A nanobody against an OmpA family protein

The target is an OmpA family protein from Planctomycetota, and the sequence used here may represent a single domain of it.

Target sequence: MMRRNLLMVVAGMAVSFSVLGCSNNIETENALLKTENGELRTQYKEATSALQAADDDLSRTRGDLRNEQDRSEALQTALDTRPETINVFENIAGVDVELRDKNLALTVASDLLFNSGSATLKNSAKGTLSNVASALNSTYPNQSIVIMGYTDTDKITKSKFKSNWHLAFDRAWSVRDFLVSKGVNKERIAIESWGPTKPLATKAASRRVDIVVVDD

The binder is a nanobody (VHH) of 125 residues, which starts as: DVQLVESGGGLVQPGGSLRLSCAASGRTISTQATGWFRQAPGKAREFVVAISFNGKTDDAVSLEGRFTISRDNAKNTVYLQINSLRPEDTAVYYCASSPGLGYPGQIKPEKYSYWGQGTLVTVSS

Folding the sequences together gives this model.
């Protein structure tokens, strides 16, 4: 980089201006180069940090993908190897079936089974429960059964029941009595009332009776 | 093959209202349970409201009745009306459908067979 230099030519009184001008241009150029070097080093560090961040994001994304693939594969294996006994229960209208750890859990909405504030089974519910009883006896003839009653969180205001726990208990008892009348051994059945303590996302879903088959 | 397409998302101010649409093709929604779910960033997908095949509706208690589902069988479309919007309602909203779902299955995301891609609702804070 060349800058214009001033030439001073004076006999005996001349001062060479070019040396001072070159010195100032060199100092300015050195300062600009130091600044540029600093900026390039900063840009390199920023680029390296961005690359590391991208690599970390890629690693996390690959981990998430692997977890989803593992979940999908496990679900498919569970569907392919699910015991034929679960299929029997899934064919029963009005019954929600799931596995809780190793235990088969059947859930029936209380609105399918009972009128509001009542623990007396509807006639329309008896077909569903007859099918449940038949499937329990054929598939799980010796296992223990726990029938669990639940309500929503609304307070009882229009029934004879002292609390939601009492209503939930009597509802579970009515289901138990019906299953016994259909040949389920009464000595296999225990009853739990959870009342309003285990609400689900909606009131309708919260009002339910669970029938859980447990290993002895 | 069933496709669900959500629409109607956008930016709204707190206290405002919004109506989301879920247009279905390939199957008639009058034979389906249809639910709305939402997912805020970094959170699990949350049940909002559902309509069963027989037209009964059920909404999440935590949402205090601010969310209403309706169905137009002629347009094969389900709607979500959101009132009194709050900043915590900011999420991607998904519609889902499945035949034969009842309680409690219709509050469970894993019980739904068909899902839309979602529509973003942002409530300014």
């Amino acid at each position: 980089m060349m800058r214009r230099n001033l030439l001073m030519v004076v006999a005996g009184m001349a001062v060479s201006f070019s040396v001072l001008g070159c010195s100032n241009n060199i100092e300015t150029e050195n300062a600009l180069l130091k600044t540029e070097n600093g900026e390039l080093r900063t840009q390199y560090k920023e680029a390296t940090s961005a690359l590391q961040a991208a690599d970390d994001d890629l690693s996390r994304t690959r981990g998430d993908l692997r977890n989803e693939q593992d979940r999908s594969e496990a679900l498919q294996t569970a569907l392919d190897t699910r015991p034929e006994t679960i299929n029997v229960f899934e064919n029963i209208a009005g019954v929600d079936v799931e596995l809780r750890d190793k235990n088969l859990a059947l859930t029936v909405a209380s609105d399918l089974l009972f009128n509001s504030g009542s623990a007396t089974l509807k006639n329309s519910a008896k077909g569903t429960l007859s099918n449940v009883a038949s499937a329990l006896n054929s598939t799980y003839p010796n296992q223990s059964i726990v029938i669990m009653g639940y309500t929503d969180t609304d307070k009882i205001t229009k029934s004879k029941f002292k609390s939601n726990w009492h209503l939930a208990f009597d509802r579970a008892w009515s289901v138990r009595d019906f299953l016994v009348s259909k040949g389920v051994n009464k000595e296999r059945i225990a009853i739990e009332s959870w009342g309003p303590t285990k609400p689900l996302a909606t009131k309708a879903a919260s009002r339910r009776v669970d029938i859980v088959v447990v290993d002895d | 093959d069933v496709q669900l397409v959500e629409s109607g998302g956008g930016l709204v101010q707190p206290g405002g209202s919004l109506r989301l649409s879920c247009a279905a093709s390939g199957r008639t929604i009058s034979t389906q349970a249809t639910g709305w779910f939402r997912q805020a960033p970094g959170k699990a997908r949350e049940f909002v409201v559902a309509i069963s095949f027989n037209g009964k509706t059920d909404d999440a208690v935590s949402l205090e009745g601010r969310f209403t589902i309706s169905r137009d069988n002629a347009k094969n479309t389900v709607y979500l009306q959101i009132n009194s919007l709050r900043p915590e309602d900011t999420a991607v909203y998904y519609c889902a459908s499945s035949p034969g779902l009842g309680y409690p299955g219709q509050i469970k995301p894993e019980k739904y067979s068909y899902w839309g891609q979602g529509t973003l609702v942002t409530v300014s804070s």

Residues are numbered sequentially along each chain, without an antibody numbering scheme. Nothing here is measured in the laboratory: the structures are predicted, and each effect is judged by how the prediction rates the interface.

The site on the target has two parts. One is a strand surface carrying the acidic Asp96 and Glu98, along with Val97, Thr107 and Ala109. The other runs from a loop, Leu200 to Thr202, into a helical stretch, Lys203 to Ala205.

In the starting model, the binder's framework residues Phe47 and Val61 and its CDR2 residue Asp58 gather around target Thr202. From CDR3, Tyr103, Pro104 and Ile107 supply nonpolar contact, while Lys108 and Lys111 meet the acidic strand. Each candidate is made from, and compared with, the best design so far, called the parent.

The first candidate carries D58K+Y103W, and the modelled interface deteriorates sharply. In the parent, binder Asp58 hydrogen bonds to target Thr202, and binder Tyr103 lies against target Ala204 and Ala205. Lysine reverses a charge, while tryptophan needs more room than tyrosine. The candidate cannot be placed reliably on the target, and either replacement could be responsible.

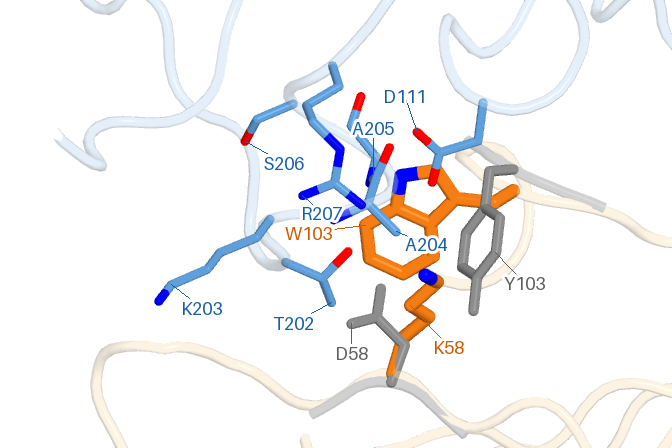
D58K+Y103W is overlaid on the parent's pose near target Thr202, Ala204 and Ala205, with old side chains in gray, new ones in orange and target residues in blue. Only one of the repeated predictions is pictured each time, with dashes for its possible hydrogen bonds; the text counts only contacts that most of the models share.

With D58T+I107L, the modelled interface again deteriorates greatly. The parent's Ile107 rests on target Leu200 and Ala205. Leucine preserves its hydrophobic character with different branching, whereas threonine removes the charge of binder Asp58. No dependable arrangement emerges to show which change matters.

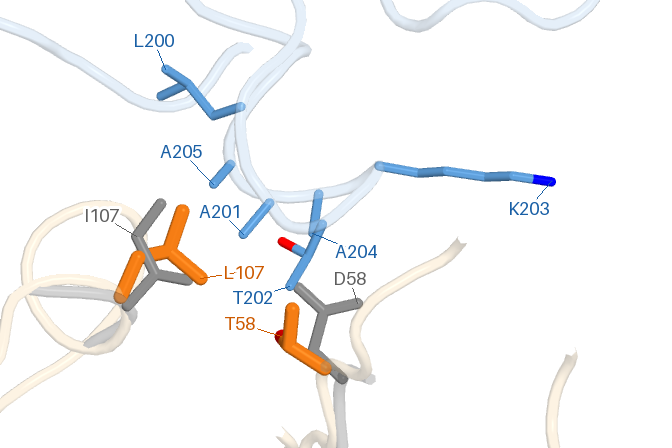
D58T+I107L is superimposed on the parent's pose beside target Leu200, Thr202 and Ala205.

D58N+G105K brings a large deterioration in the modelled interface, leaving the binding geometry uncertain. Asparagine keeps the shape of binder Asp58 without its charge, and lysine adds a long chain where binder Gly105 only grazes target Asp96. An amide may be a poorer partner for target Thr202, but the lysine could equally account for the result.

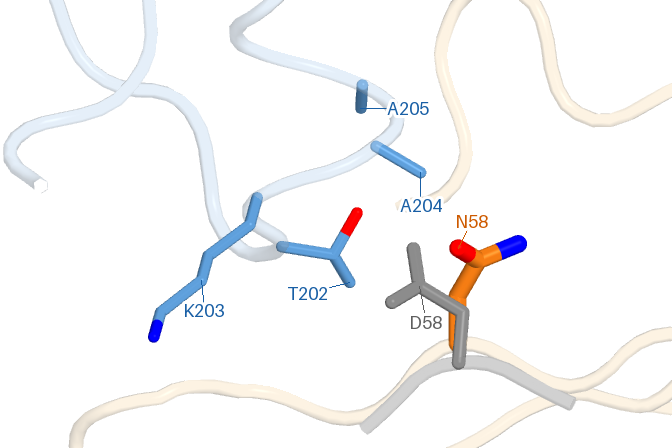
D58N is laid onto the parent's pose beside target Thr202 through Ala205.

The next candidate, G105L+K111R, makes the modelled interface deteriorate markedly. The parent's Lys111 forms a salt bridge with target Asp96 and a hydrogen bond to the backbone of target Val97. Arginine retains the charge, yet no clear placement is found. Its broader head or the new bulk at binder position 105 may fit poorly against the strand.

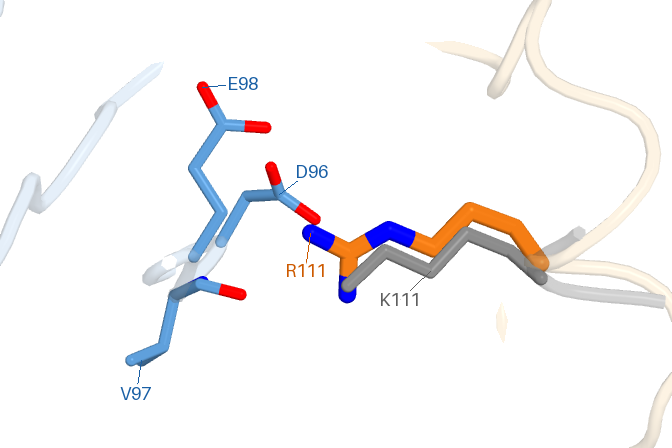
K111R is shown on the parent's pose with target Asp96, Val97 and Glu98.

Under the single replacement K108N, the modelled interface deteriorates severely. Binder Lys108 pairs with both Asp96 and Glu98 of the target, and with the shorter, neutral asparagine the nanobody has no convincing position. This suggests that a positive charge reaching the acidic strand helps to anchor it.

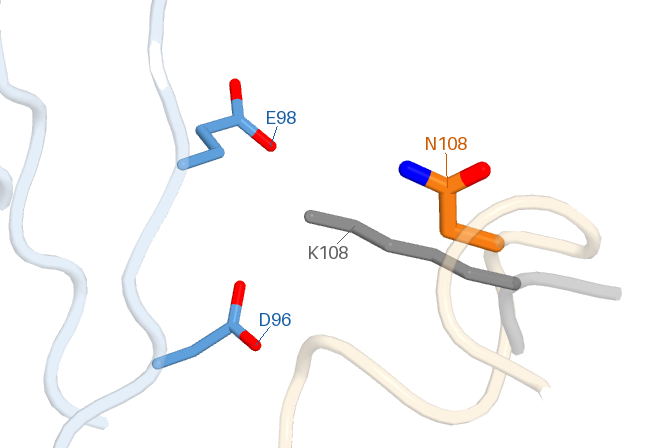
K108N is shown with target Asp96 and Glu98.

For F53W+K108R, the modelled interface deteriorates, though less drastically. Binder Arg108 keeps the salt bridges to target Asp96 and Glu98 and adds a hydrogen bond to the Val97 backbone. Neither aromatic residue at binder position 53 touches the target consistently. The contacts do not explain the decline.

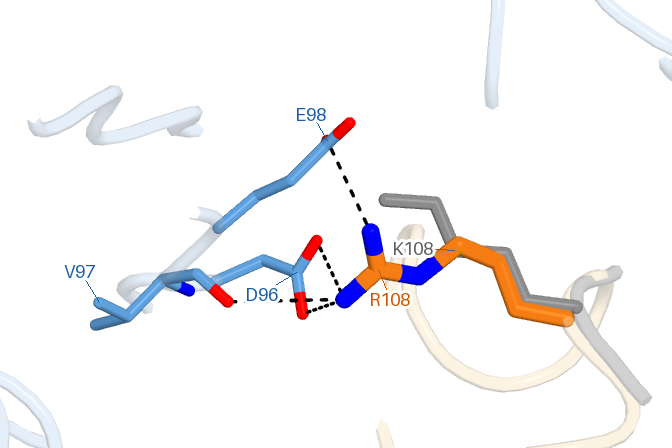
K108R is shown beside target Asp96, Val97 and Glu98.

D58E+I107M produces a steep deterioration in the modelled interface, with no trustworthy structure of the complex. Glutamate keeps the charge that faces target Thr202 but extends it, and methionine offers target Leu200 and Ala205 a more flexible chain. Every candidate replacing binder Asp58 has fared badly, which hints that both its length and charge matter, although each also carries a second replacement.

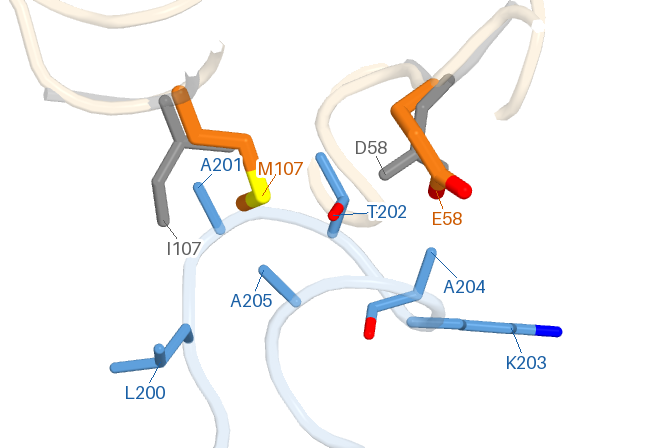
D58E+I107M is overlaid on the parent's pose near target Leu200, Thr202 and Ala205.

With N54D, the modelled interface improves, and this candidate becomes the parent. Neither side chain at this CDR2 position makes lasting contact with the target. The added negative charge might act through loop conformation or longer-range electrostatics, but the contacts offer no explanation.

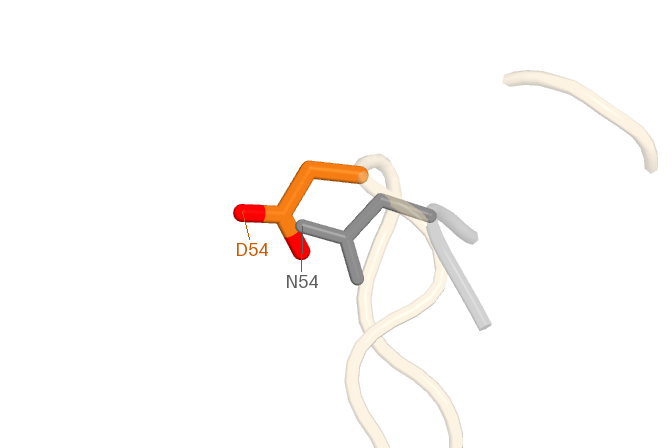
N54D is shown with no target residue near enough to be drawn.

With G105R, the modelled interface deteriorates greatly. Where binder Gly105 only brushes target Asp96, arginine presses against it without forming a salt bridge, and the nanobody shifts. Binder Pro104 leaves target Ala205, and binder Lys111 loses its hydrogen bond to the target's Val97 backbone. Together with the earlier lysine and leucine, this suggests that position 105 has little room for a large side chain, even one of complementary charge.

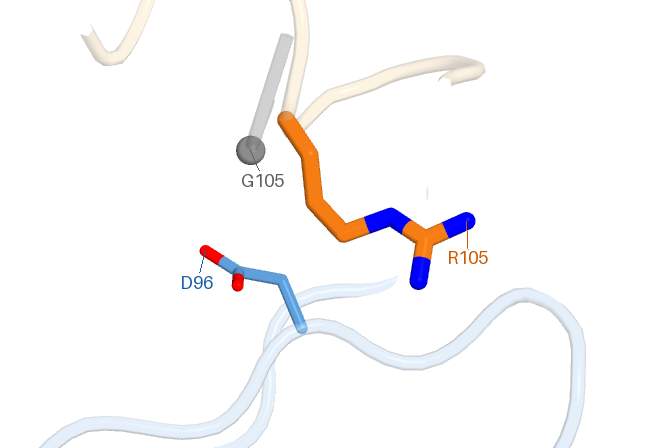
G105R is shown beside target Asp96.

S52G+P104D improves the modelled interface, and both replacements are carried forward. Binder position 52, in CDR2, has no persistent contact before or after. The parent's Pro104 lies against target Asp96, Thr107 and Ala205. Binder Asp104 keeps the Thr107 contact and makes a backbone hydrogen bond to Asp96, despite bringing like charges together.

Elsewhere, binder Phe53 settles onto target Gly94 and Leu112. Binder Tyr103 loses touch with target Ala205, and binder Lys108 and Lys111 give up their salt bridges to target Asp96. Removing proline frees a backbone NH, and glycine may let CDR2 adjust, so the gain plausibly comes from the backbone, though neither replacement is tested alone.

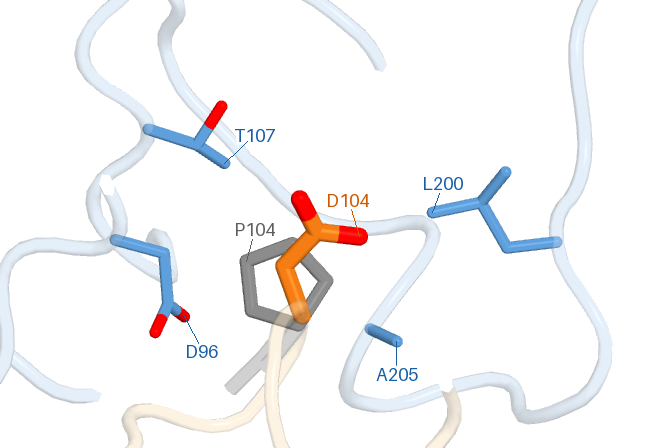
P104D is shown with target Asp96, Thr107, Leu200 and Ala205.

Under D104F+I107L, the modelled interface improves, giving a new parent. Binder Phe104 keeps the backbone hydrogen bond, removes the like-charge pairing, and spreads across target Asp96, Glu98, Thr107 and Leu200. Binder Leu107 touches target Leu200 and Ala205 just as isoleucine does. The contacts point toward position 104, although the two effects are not separated. Leucine's acceptance here also casts suspicion on D58T in the earlier pair.

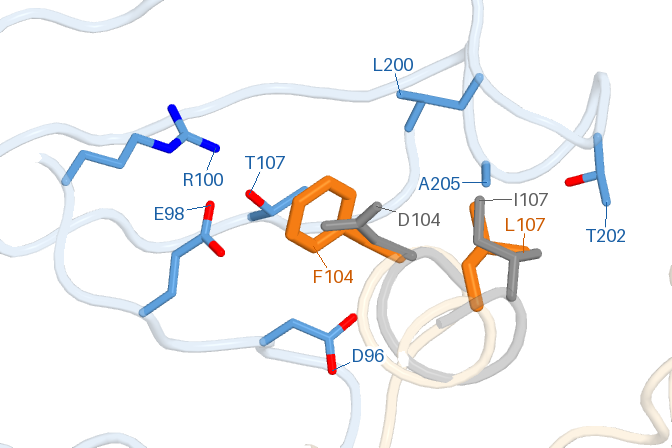
D104F+I107L is shown with target Asp96, Glu98, Thr107, Leu200 and Ala205.

The candidate G102D sees the modelled interface deteriorate. In the parent's CDR3, Gly102 makes a backbone hydrogen bond to target Asp96, which aspartate trades for a close approach of negative charges. Binder Phe104 gains contact with target Val108, Ala109 and Ala205 but loses its own bond to Asp96. Binder Asp58 loses its hydrogen bond to target Thr202, and binder Phe53 leaves target Leu112. Repulsion and lost bonds apparently outweigh the extra packing.

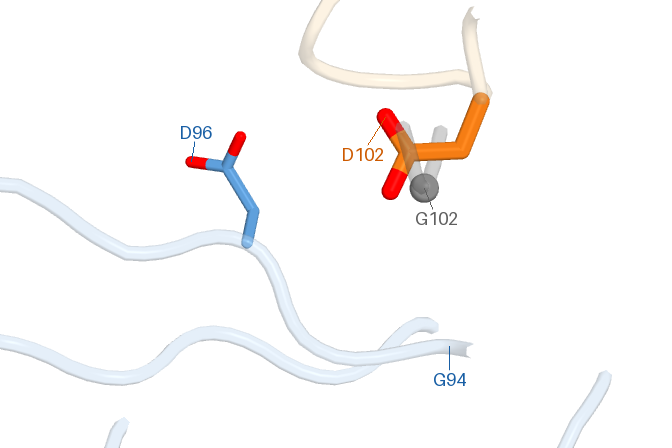
G102D is shown near target Gly94 and Asp96.

For Y103G+L107T, the modelled interface deteriorates severely, and no reliable placement remains. The parent's Tyr103 covers target Ala109, Ala204 and Ala205, while its Leu107 meets target Leu200 and Ala205. Glycine removes the ring, and threonine is smaller and more polar than leucine. The pair probably leaves this nonpolar patch poorly covered, though each replacement's share is unknown.

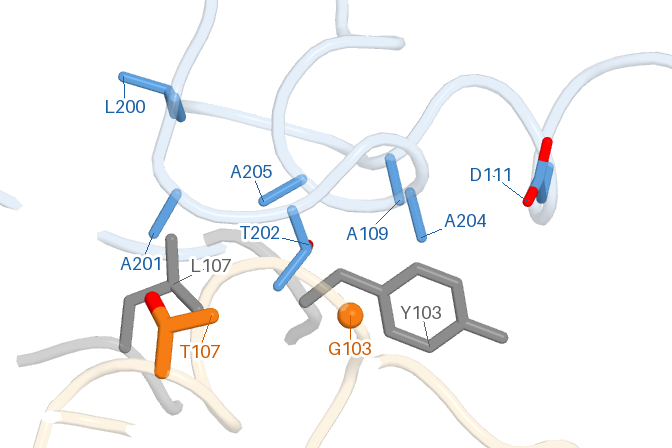
Y103G+L107T is shown with target Ala109, Leu200, Ala204 and Ala205.

With F104M+G105N, the modelled interface improves, and both replacements are kept. Binder Met104 retains the phenylalanine's contacts except that with target Glu98. Binder Asn105 preserves the backbone hydrogen bond that the parent's Gly105 now makes to target Asp96, and adds packing and a side-chain hydrogen bond there. Binder Tyr103 also gains a backbone bond to Asp96, while binder Lys111 loses its bond to target Val97. A compact amide may suit a spot where larger chains do not, but methionine or the earlier loop changes may contribute.

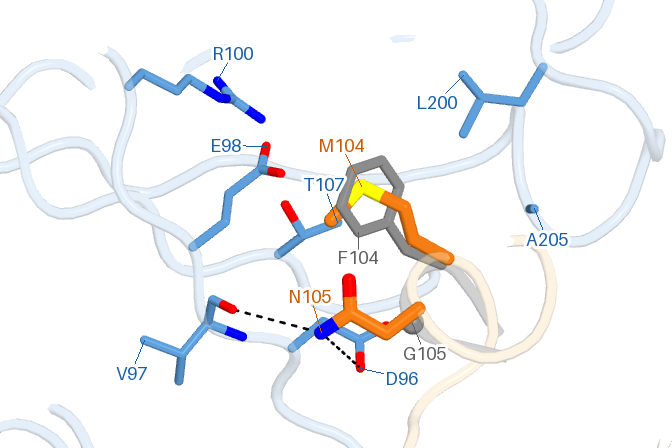
F104M+G105N is shown with target Asp96, Glu98, Thr107 and Leu200.

This candidate is the best overall, differing from the start by S52G+N54D+P104M+G105N+I107L. Its modelled interface is greatly improved over the starting one and is predicted with confidence.

Final sequence: DVQLVESGGGLVQPGGSLRLSCAASGRTISTQATGWFRQAPGKAREFVVAIGFDGKTDDAVSLEGRFTISRDNAKNTVYLQINSLRPEDTAVYYCASSPGLGYMNQLKPEKYSYWGQGTLVTVSS

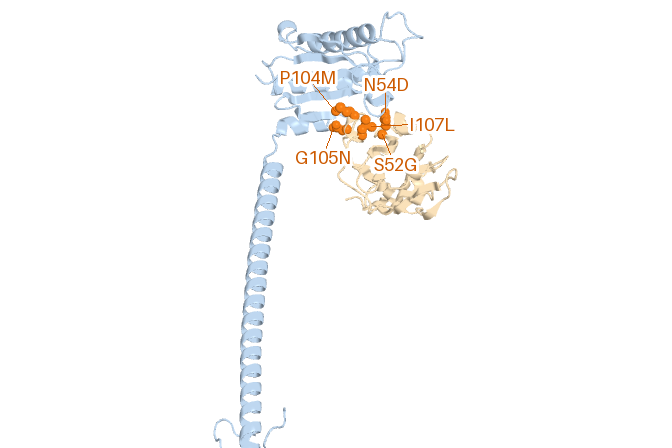
The whole final complex is shown with the target in pale blue, the binder in pale orange and the side chains that differ from the start as orange spheres.

The predictions favor a binder whose CDR3 backbone, from positions 102 to 105, hydrogen bonds to target Asp96, with glycine at 102 and a small polar asparagine at 105. They favor an aromatic ring at binder position 103 and hydrophobic chains at 104 and 107, together covering target Thr107, Ala109, Leu200, Ala204 and Ala205. Binder Lys108 supplies a positive charge for target Glu98. Around target Thr202, the preferred design keeps binder Phe47, Asp58 and Val61, the last pairing backbones with target Ala201. Binder Phe53 adds contact with target Gly94 and Leu112, and binder Lys56 a salt bridge to target Asp111.

On the binder, the predictions disfavor an acid at position 102, arginine at 105 and a short neutral chain at 108. With less certainty, because the replacements come in pairs, they also argue against other large residues at 105, replacing Asp58, and stripping nonpolar bulk from 103 and 107.